Reshaping a minibinder for an anti-sigma factor antagonist

A glycine, the one residue with no side chain, sits in a loop among helices on the surface of our target, an anti-sigma factor antagonist from Succinivibrionaceae. All structures and binding outcomes here are computer predictions, not measurements.

Target: MQVTTSKLENKTLFAIDGRIDATTAPQLENTMLGKTQEASEAVLVDFSNVEYISSAGLRTMLKLAKLCNSKKLALRLFGLKPNVLEVFKVSGFSGIIKINADLNEALSSL

Starting binder: SSSASEAELLRQIMELRDMLQKLFKKMMKADADNNNDEEGDEKEDEDEDEDEEELDEMLDEALDTFDGLLSRFFRLRARRQ

This is the structural model for those sequences.
Amino acid sequence: MQVTTSKLENKTLFAIDGRIDATTAPQLENTMLGKTQEASEAVLVDFSNVEYISSAGLRTMLKLAKLCNSKKLALRLFGLKPNVLEVFKVSGFSGIIKINADLNEALSSL
Amino acid sequence: SSSASEAELLRQIMELRDMLQKLFKKMMKADADNNNDEEGDEKEDEDEDEDEEELDEMLDEALDTFDGLLSRFFRLRARRQ
Repeated sequence: MQVTTSKLENKTLFAIDGRIDATTAPQLENTMLGKTQEASEAVLVDFSNVEYISSAGLRTMLKLAKLCNSKKLALRLFGLKPNVLEVFKVSGFSGIIKINADLNEALSSL
Repeated sequence: SSSASEAELLRQIMELRDMLQKLFKKMMKADADNNNDEEGDEKEDEDEDEDEEELDEMLDEALDTFDGLLSRFFRLRARRQ
């Protein structure tokens, strides 16, 4: 599992590649929470290369959502594959965290 | 009886989902509301600290259970050919 951080104008973009589980979630969490401290306007998370997410991954996304909310940053996830999107929908995360089909939709929702 | 088992599993998932949504909303509201006060940010939130810690524990337990239920649910939905 790898996570890449980049800037898109005034927004921070995380691109996640691989599986998000109890083994990989701590590193993902440290990277995203750390970089979000420097973020402004919005945080965007690209899930297009995420193959699997477990409960540890959901908790990591909730922690990111809490941080973004406390800093008044918009948070958008996009590119979720059907199996990963199903986990978010069944867990109720889709009612709390805004999920878009792709980057363009996420940017338009800001 | 097997169809009853699928219906019961779905019911358990939906109940846990409702609880998870309530927990998520409480956690987001606790941070987002920032003490919905007109005077500002000087208010101490010791009860909010206790609530946040309790919510974290409940969330951990709920998510562990949910992951197990999700795995069983998707296994049951898989078609055999």

The binder has two main helices and begins without a reliably modelled position on the target. Every replacement is in the binder, and each mutant is built from and compared with the running best.

Q: What happens with L20E in helix 1 and D67S in helix 2?

A: Predicted affinity falls. One replacement puts charge in place of a hydrophobic side chain and the other removes a charge, but neither design docks convincingly, so contacts cannot explain the drop.

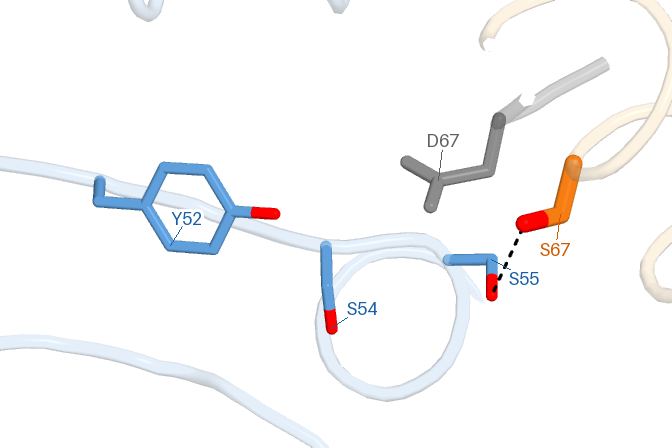
D67S near target Y52, S54 and S55, with the old side chain gray, the new one orange and target residues blue. Throughout, dashed lines are the polar contacts of just the one model drawn; some don't hold up in repeat predictions, and the text doesn't count them.

Q: How about R17Q in helix 1 with L63F in helix 2?

A: Predicted affinity holds about level. Losing a positive charge and adding an aromatic ring leaves the binder's placement uncertain, and the pair is dropped.

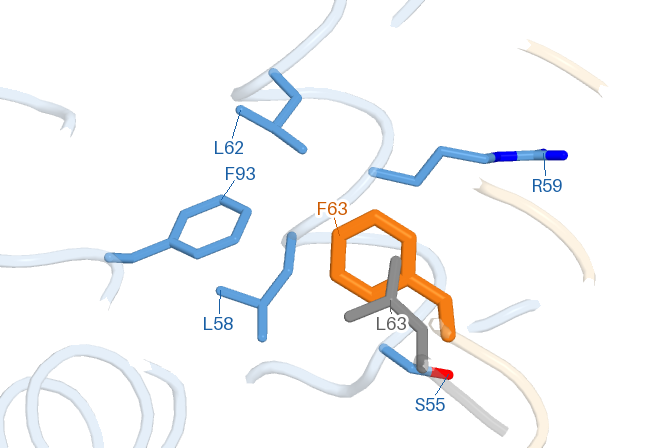
L63F near target S55, L58, R59, L62 and F93.

Q: And K25R in helix 1 with L63Y?

A: Here predicted affinity falls. Arginine keeps the charge while tyrosine brings a ring and a hydroxyl, but there is no trustworthy interface to interpret.

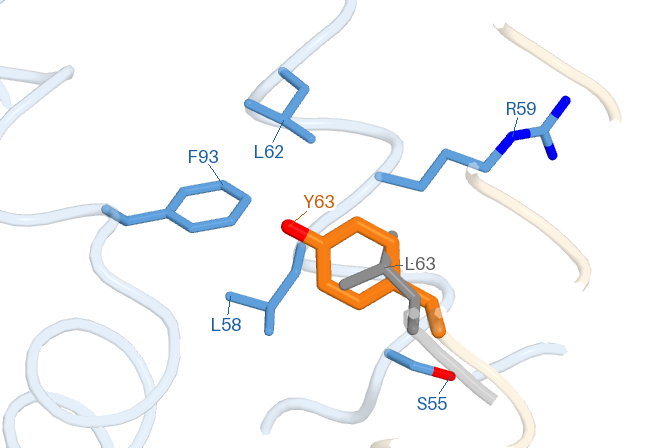
L63Y near target S55, L58, R59, L62 and F93.

Q: What if K25R accompanies Q21N, also in helix 1?

A: Predicted affinity is essentially unchanged, and the start remains the running best. Docking is still unresolved, though this result hints that tyrosine caused the previous drop.

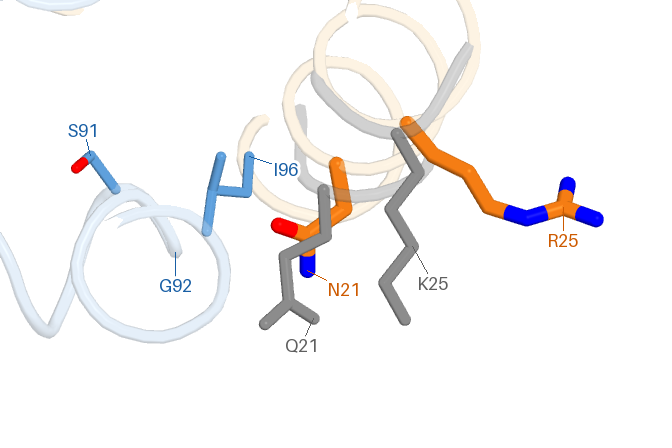
Q21N and K25R near target S91, G92 and I96.

Q: What comes of F24M in helix 1 and F66V in helix 2?

A: Predicted affinity falls. Two aromatic rings are gone, though without a dependable complex the cause stays open.

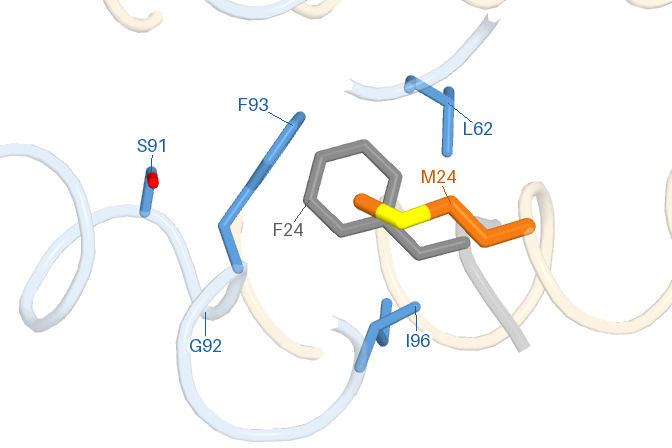
F24M near target L62, S91, G92, F93 and I96.

Q: What do R17K and M27Y, both in helix 1, do?

A: Predicted affinity rises, making this the running best. The binder now has a defined placement, with its K17 against target V90, S91 and G92, and its Y27 against target L62, K63 and K66. A tyrosine ring plausibly suits leucine and the hydrocarbon stems of lysines, but neither replacement can take sole credit.

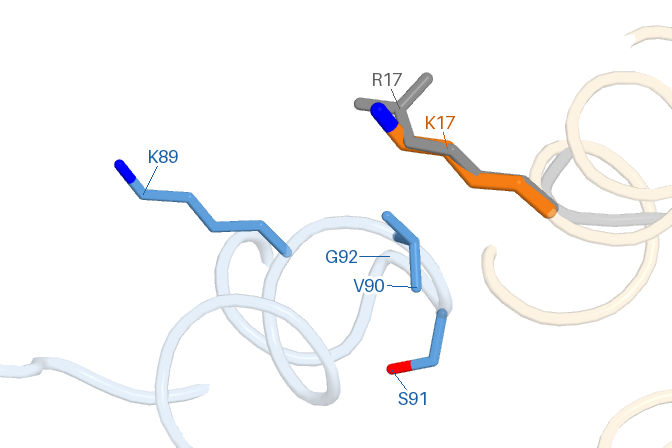
R17K near target K89, V90, S91 and G92.

Q: How do L70M and F73L in helix 2 fare?

A: Predicted affinity rises, and both are carried forward. Binder position 70 shifts from target V87 to V90, while position 73 has no lasting contact before or after. Binder F66 picks up target V87, and binder F74 trades target E86 for Y52. Flexible methionine may help these hydrophobic neighbors settle.

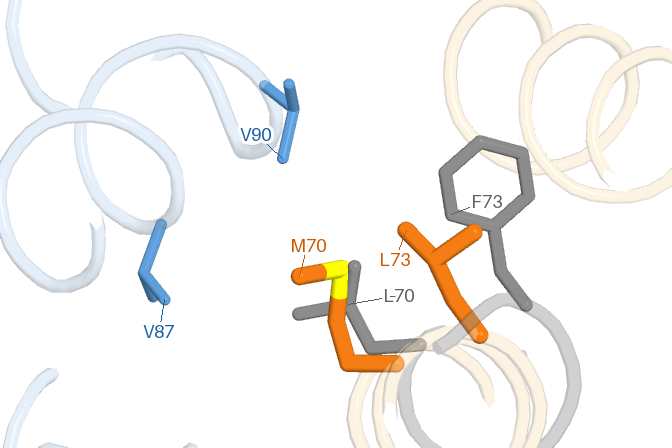
L70M and F73L near target V87 and V90.

Q: What about K25E and M28A in helix 1?

A: Predicted affinity hardly moves, so neither is kept. Binder position 25 touches target I96 with either charge. Alanine gives up methionine's packing on target L62, A65, K66 and N69 but forms a backbone hydrogen bond to N69, suggesting that this packing is dispensable.

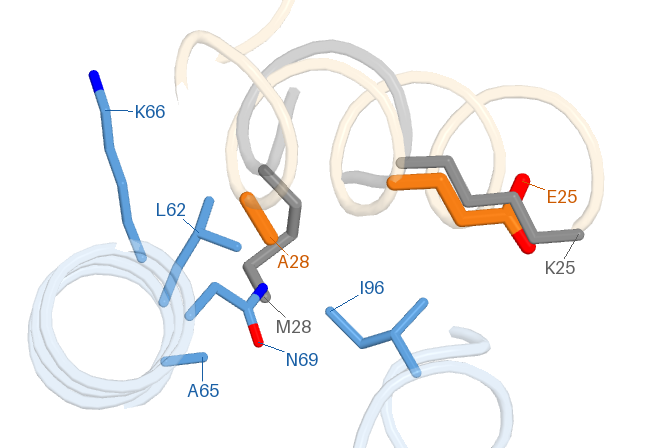
M28A and K25E near target L62, A65, K66, N69 and I96.

Q: Where do Q21D and Y27N in helix 1 lead?

A: Predicted affinity falls. Binder Q21 rested on target G92, whereas aspartate only grazes S91 and G92. Binder N27 keeps target L62 but loses tyrosine's packing on K63 and K66 and its backbone hydrogen bond to K66. Binder L59 also leaves target L62. The shorter side chains probably cover too little surface.

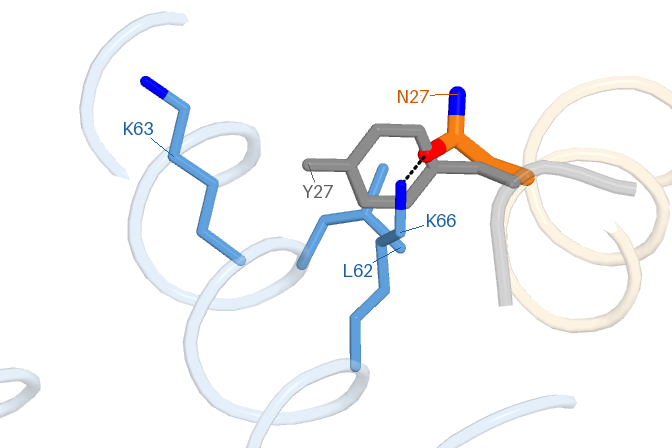
Y27N near target L62, K63 and K66.

Q: What happens when L63F returns with D56M, both in helix 2?

A: Predicted affinity rises, giving a new running best. Binder D56 had no regular partner, but methionine lies along target R59 and K63. Binder F63 keeps leucine's contacts with target S55 and R59 and adds L58, although binder L59 and F66 lose target L62 and L58, respectively. Added nonpolar coverage is a likely reason. L63F was neutral in its earlier pairing, so its partner or the settled interface may matter.

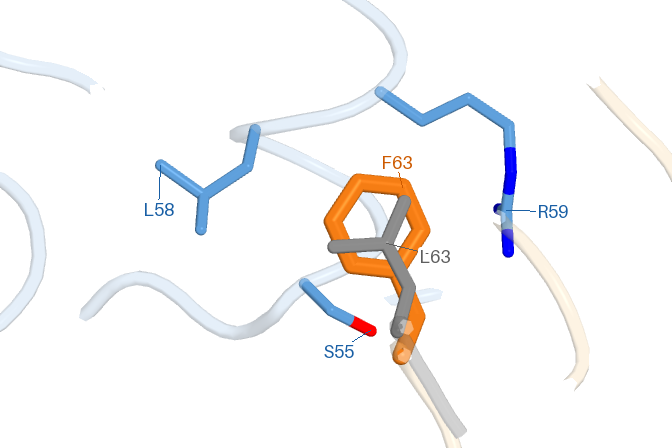
L63F near target S55, L58 and R59.

Q: What follows from M28L in helix 1 and D67L in helix 2?

A: Predicted affinity stays about the same, and the pair is set aside. Binder position 28 trades target A65 and N69 for I96. Binder position 67 swaps hydrogen bonds to target S55 for packing on S54, S55, L58 and V87, while binder D64 takes up hydrogen bonding to S55. With other contacts gained and lost, the changes may cancel.

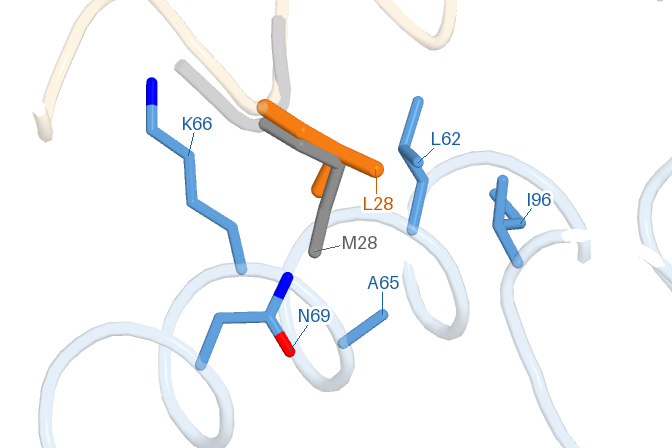
M28L near target L62, A65, K66, N69 and I96.

Q: How does the binder take E52L and D60S in helix 2?

A: Predicted affinity falls. Binder L52 still touches target K66 and binder S60 just brushes target R59, but both salt bridges are gone, a plausible cost on this positively charged patch.

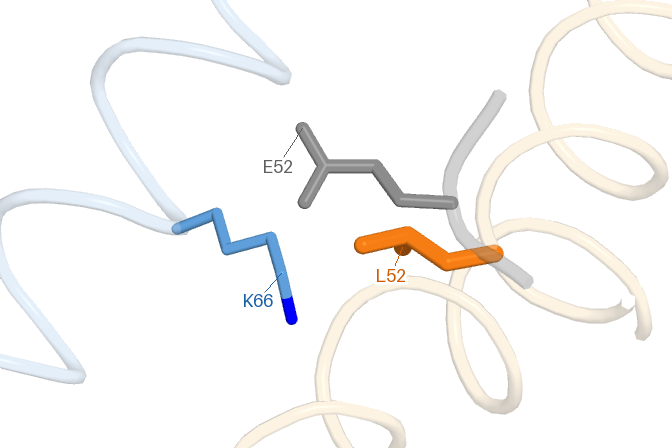
E52L near target K66.

Q: And D31G in the connecting loop with T65E in helix 2?

A: Predicted affinity shows no real change, so the running best stands. Binder D31 only skimmed target K66, and neither new residue holds a contact. Small gains elsewhere, at target L62 and K66, bring no evident benefit.

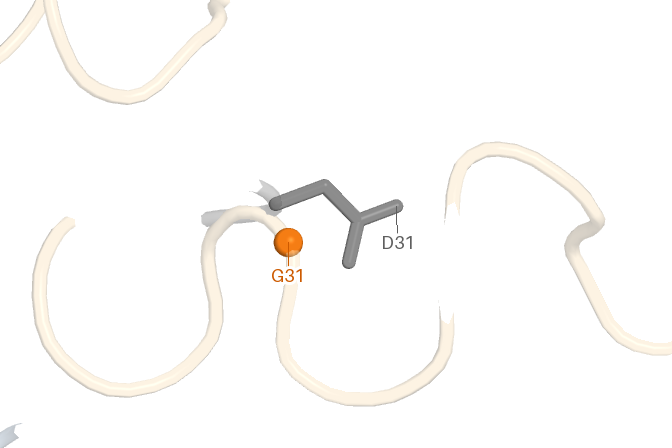
D31G, with no target residue close enough to be drawn.

Q: What results from M56F and D60E in helix 2?

A: Predicted affinity falls sharply. Yet binder position 56 still meets target R59 and K63, binder position 60 keeps its salt bridge to R59, and binder F66 regains target L58. The contacts do not explain the loss, though two larger side chains may crowd the arginine.

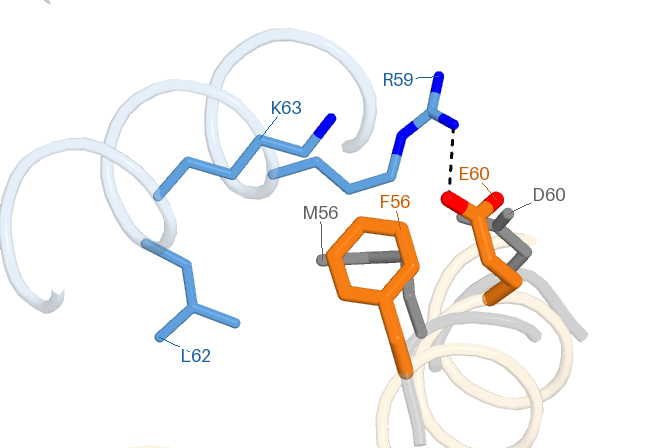
M56F and D60E near target R59, L62 and K63.

Q: What about I13L and K17E in helix 1?

A: Predicted affinity is steady, and neither is adopted. Binder position 13 keeps target V90, and position 17 keeps target V90, S91 and G92 despite the reversed charge. Its hydrocarbon stem may matter more than its tip.

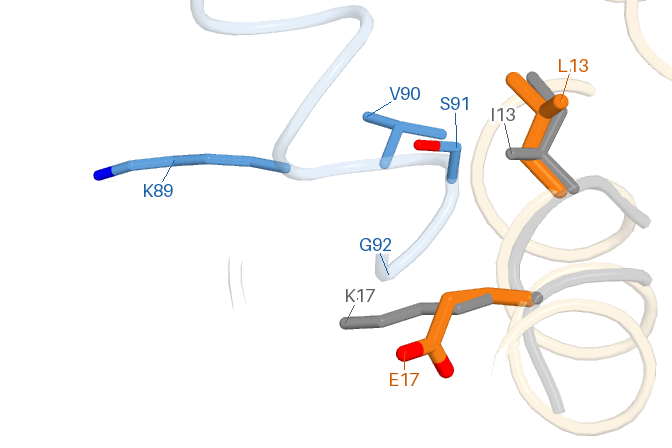
K17E and I13L near target K89, V90, S91 and G92.

Q: How do F24I in helix 1 and L73H in helix 2 turn out?

A: Predicted affinity falls. Isoleucine retains phenylalanine's contacts with target L62, F93 and I96 but misses G92, as binder K17 now does too. Histidine turns a glancing contact with target E86 into a hydrogen bond. That and some extra packing apparently cannot replace a flat ring beside the glycine.

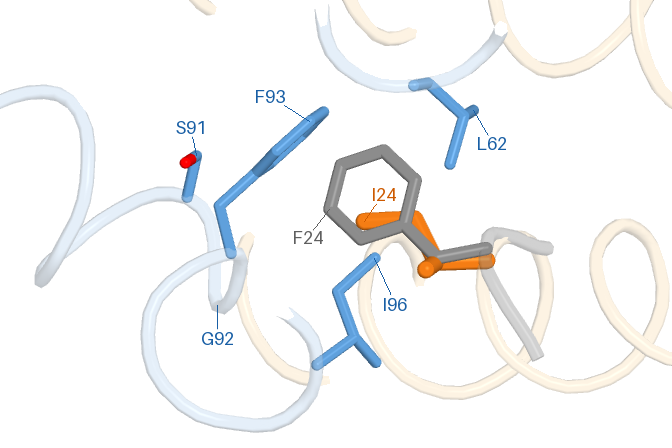
F24I near target L62, S91, G92, F93 and I96.

Q: What do E52V and F74M in helix 2 bring?

A: Predicted affinity stays level, and the pair is not kept. Valine loses the salt bridge and scarcely reaches target K66, while methionine leaves target V87 and only grazes E86. This suggests D60S was the costlier partner of E52L.

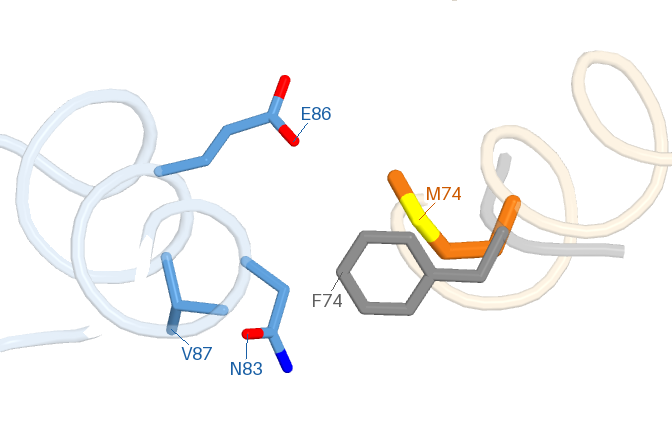
F74M near target N83, E86 and V87.

Q: What happens with F24Y in helix 1 and D60F in helix 2?

A: Predicted affinity falls. Tyrosine preserves the ring's contacts and adds a hydrogen bond to the backbone of target S91. Binder F60 still lies against target R59 but cannot form a salt bridge. That loss, or a hydroxyl in a nonpolar spot, could be responsible.

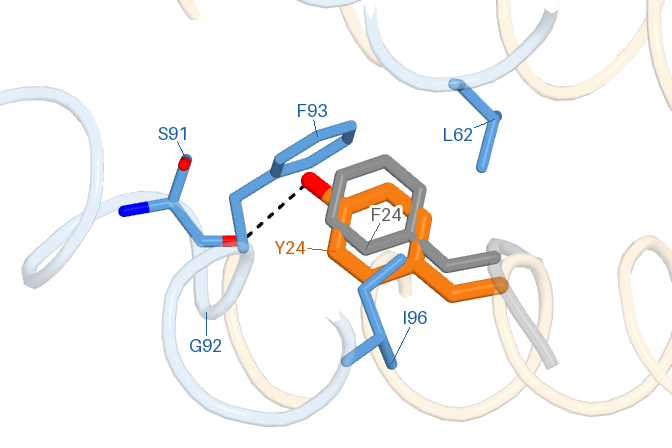
F24Y near target L62, S91, G92, F93 and I96.

The best design overall carries R17K, M27Y, D56M, L63F, L70M and F73L. Its interface is confidently modelled, and its predicted affinity is far above the start's.

Final binder: SSSASEAELLRQIMELKDMLQKLFKKYMKADADNNNDEEGDEKEDEDEDEDEEELMEMLDEAFDTFDGLMSRLFRLRARRQ

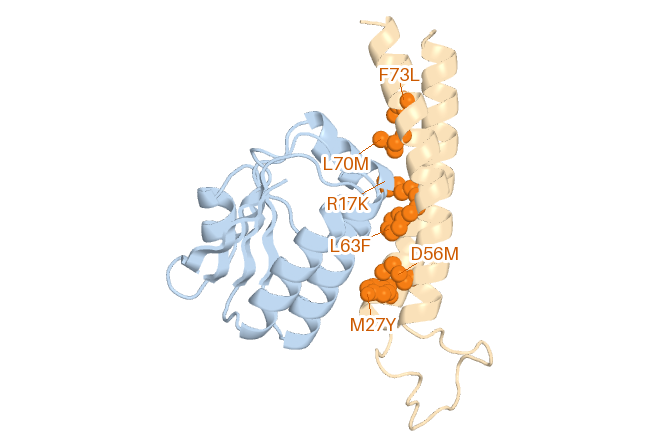
The final complex, with the target pale blue, the binder pale orange and side chains that differ from the start as orange spheres.

The predictions favor nonpolar coverage flanked by polar contacts. In helix 1, that means phenylalanine at binder position 24 against target L62, G92, F93 and I96, and tyrosine at 27 against target L62, K63 and K66. In helix 2, they favor methionine at 56 along target R59 and K63, phenylalanine at 63 by target L58, and F66 and M70 over target V87 and V90. Binder D60 pairs with target R59, and binder R77 with target E86. Binder positions 13, 17, 25, 28, 67 and 74 appear more forgiving.

The predictions argue against shrinking binder Y27 or replacing binder F24 or D60. Every mutant altering either of the last two loses predicted affinity, even with a new hydrogen bond or an intact salt bridge. Because replacements always come in pairs, these preferences remain inferences.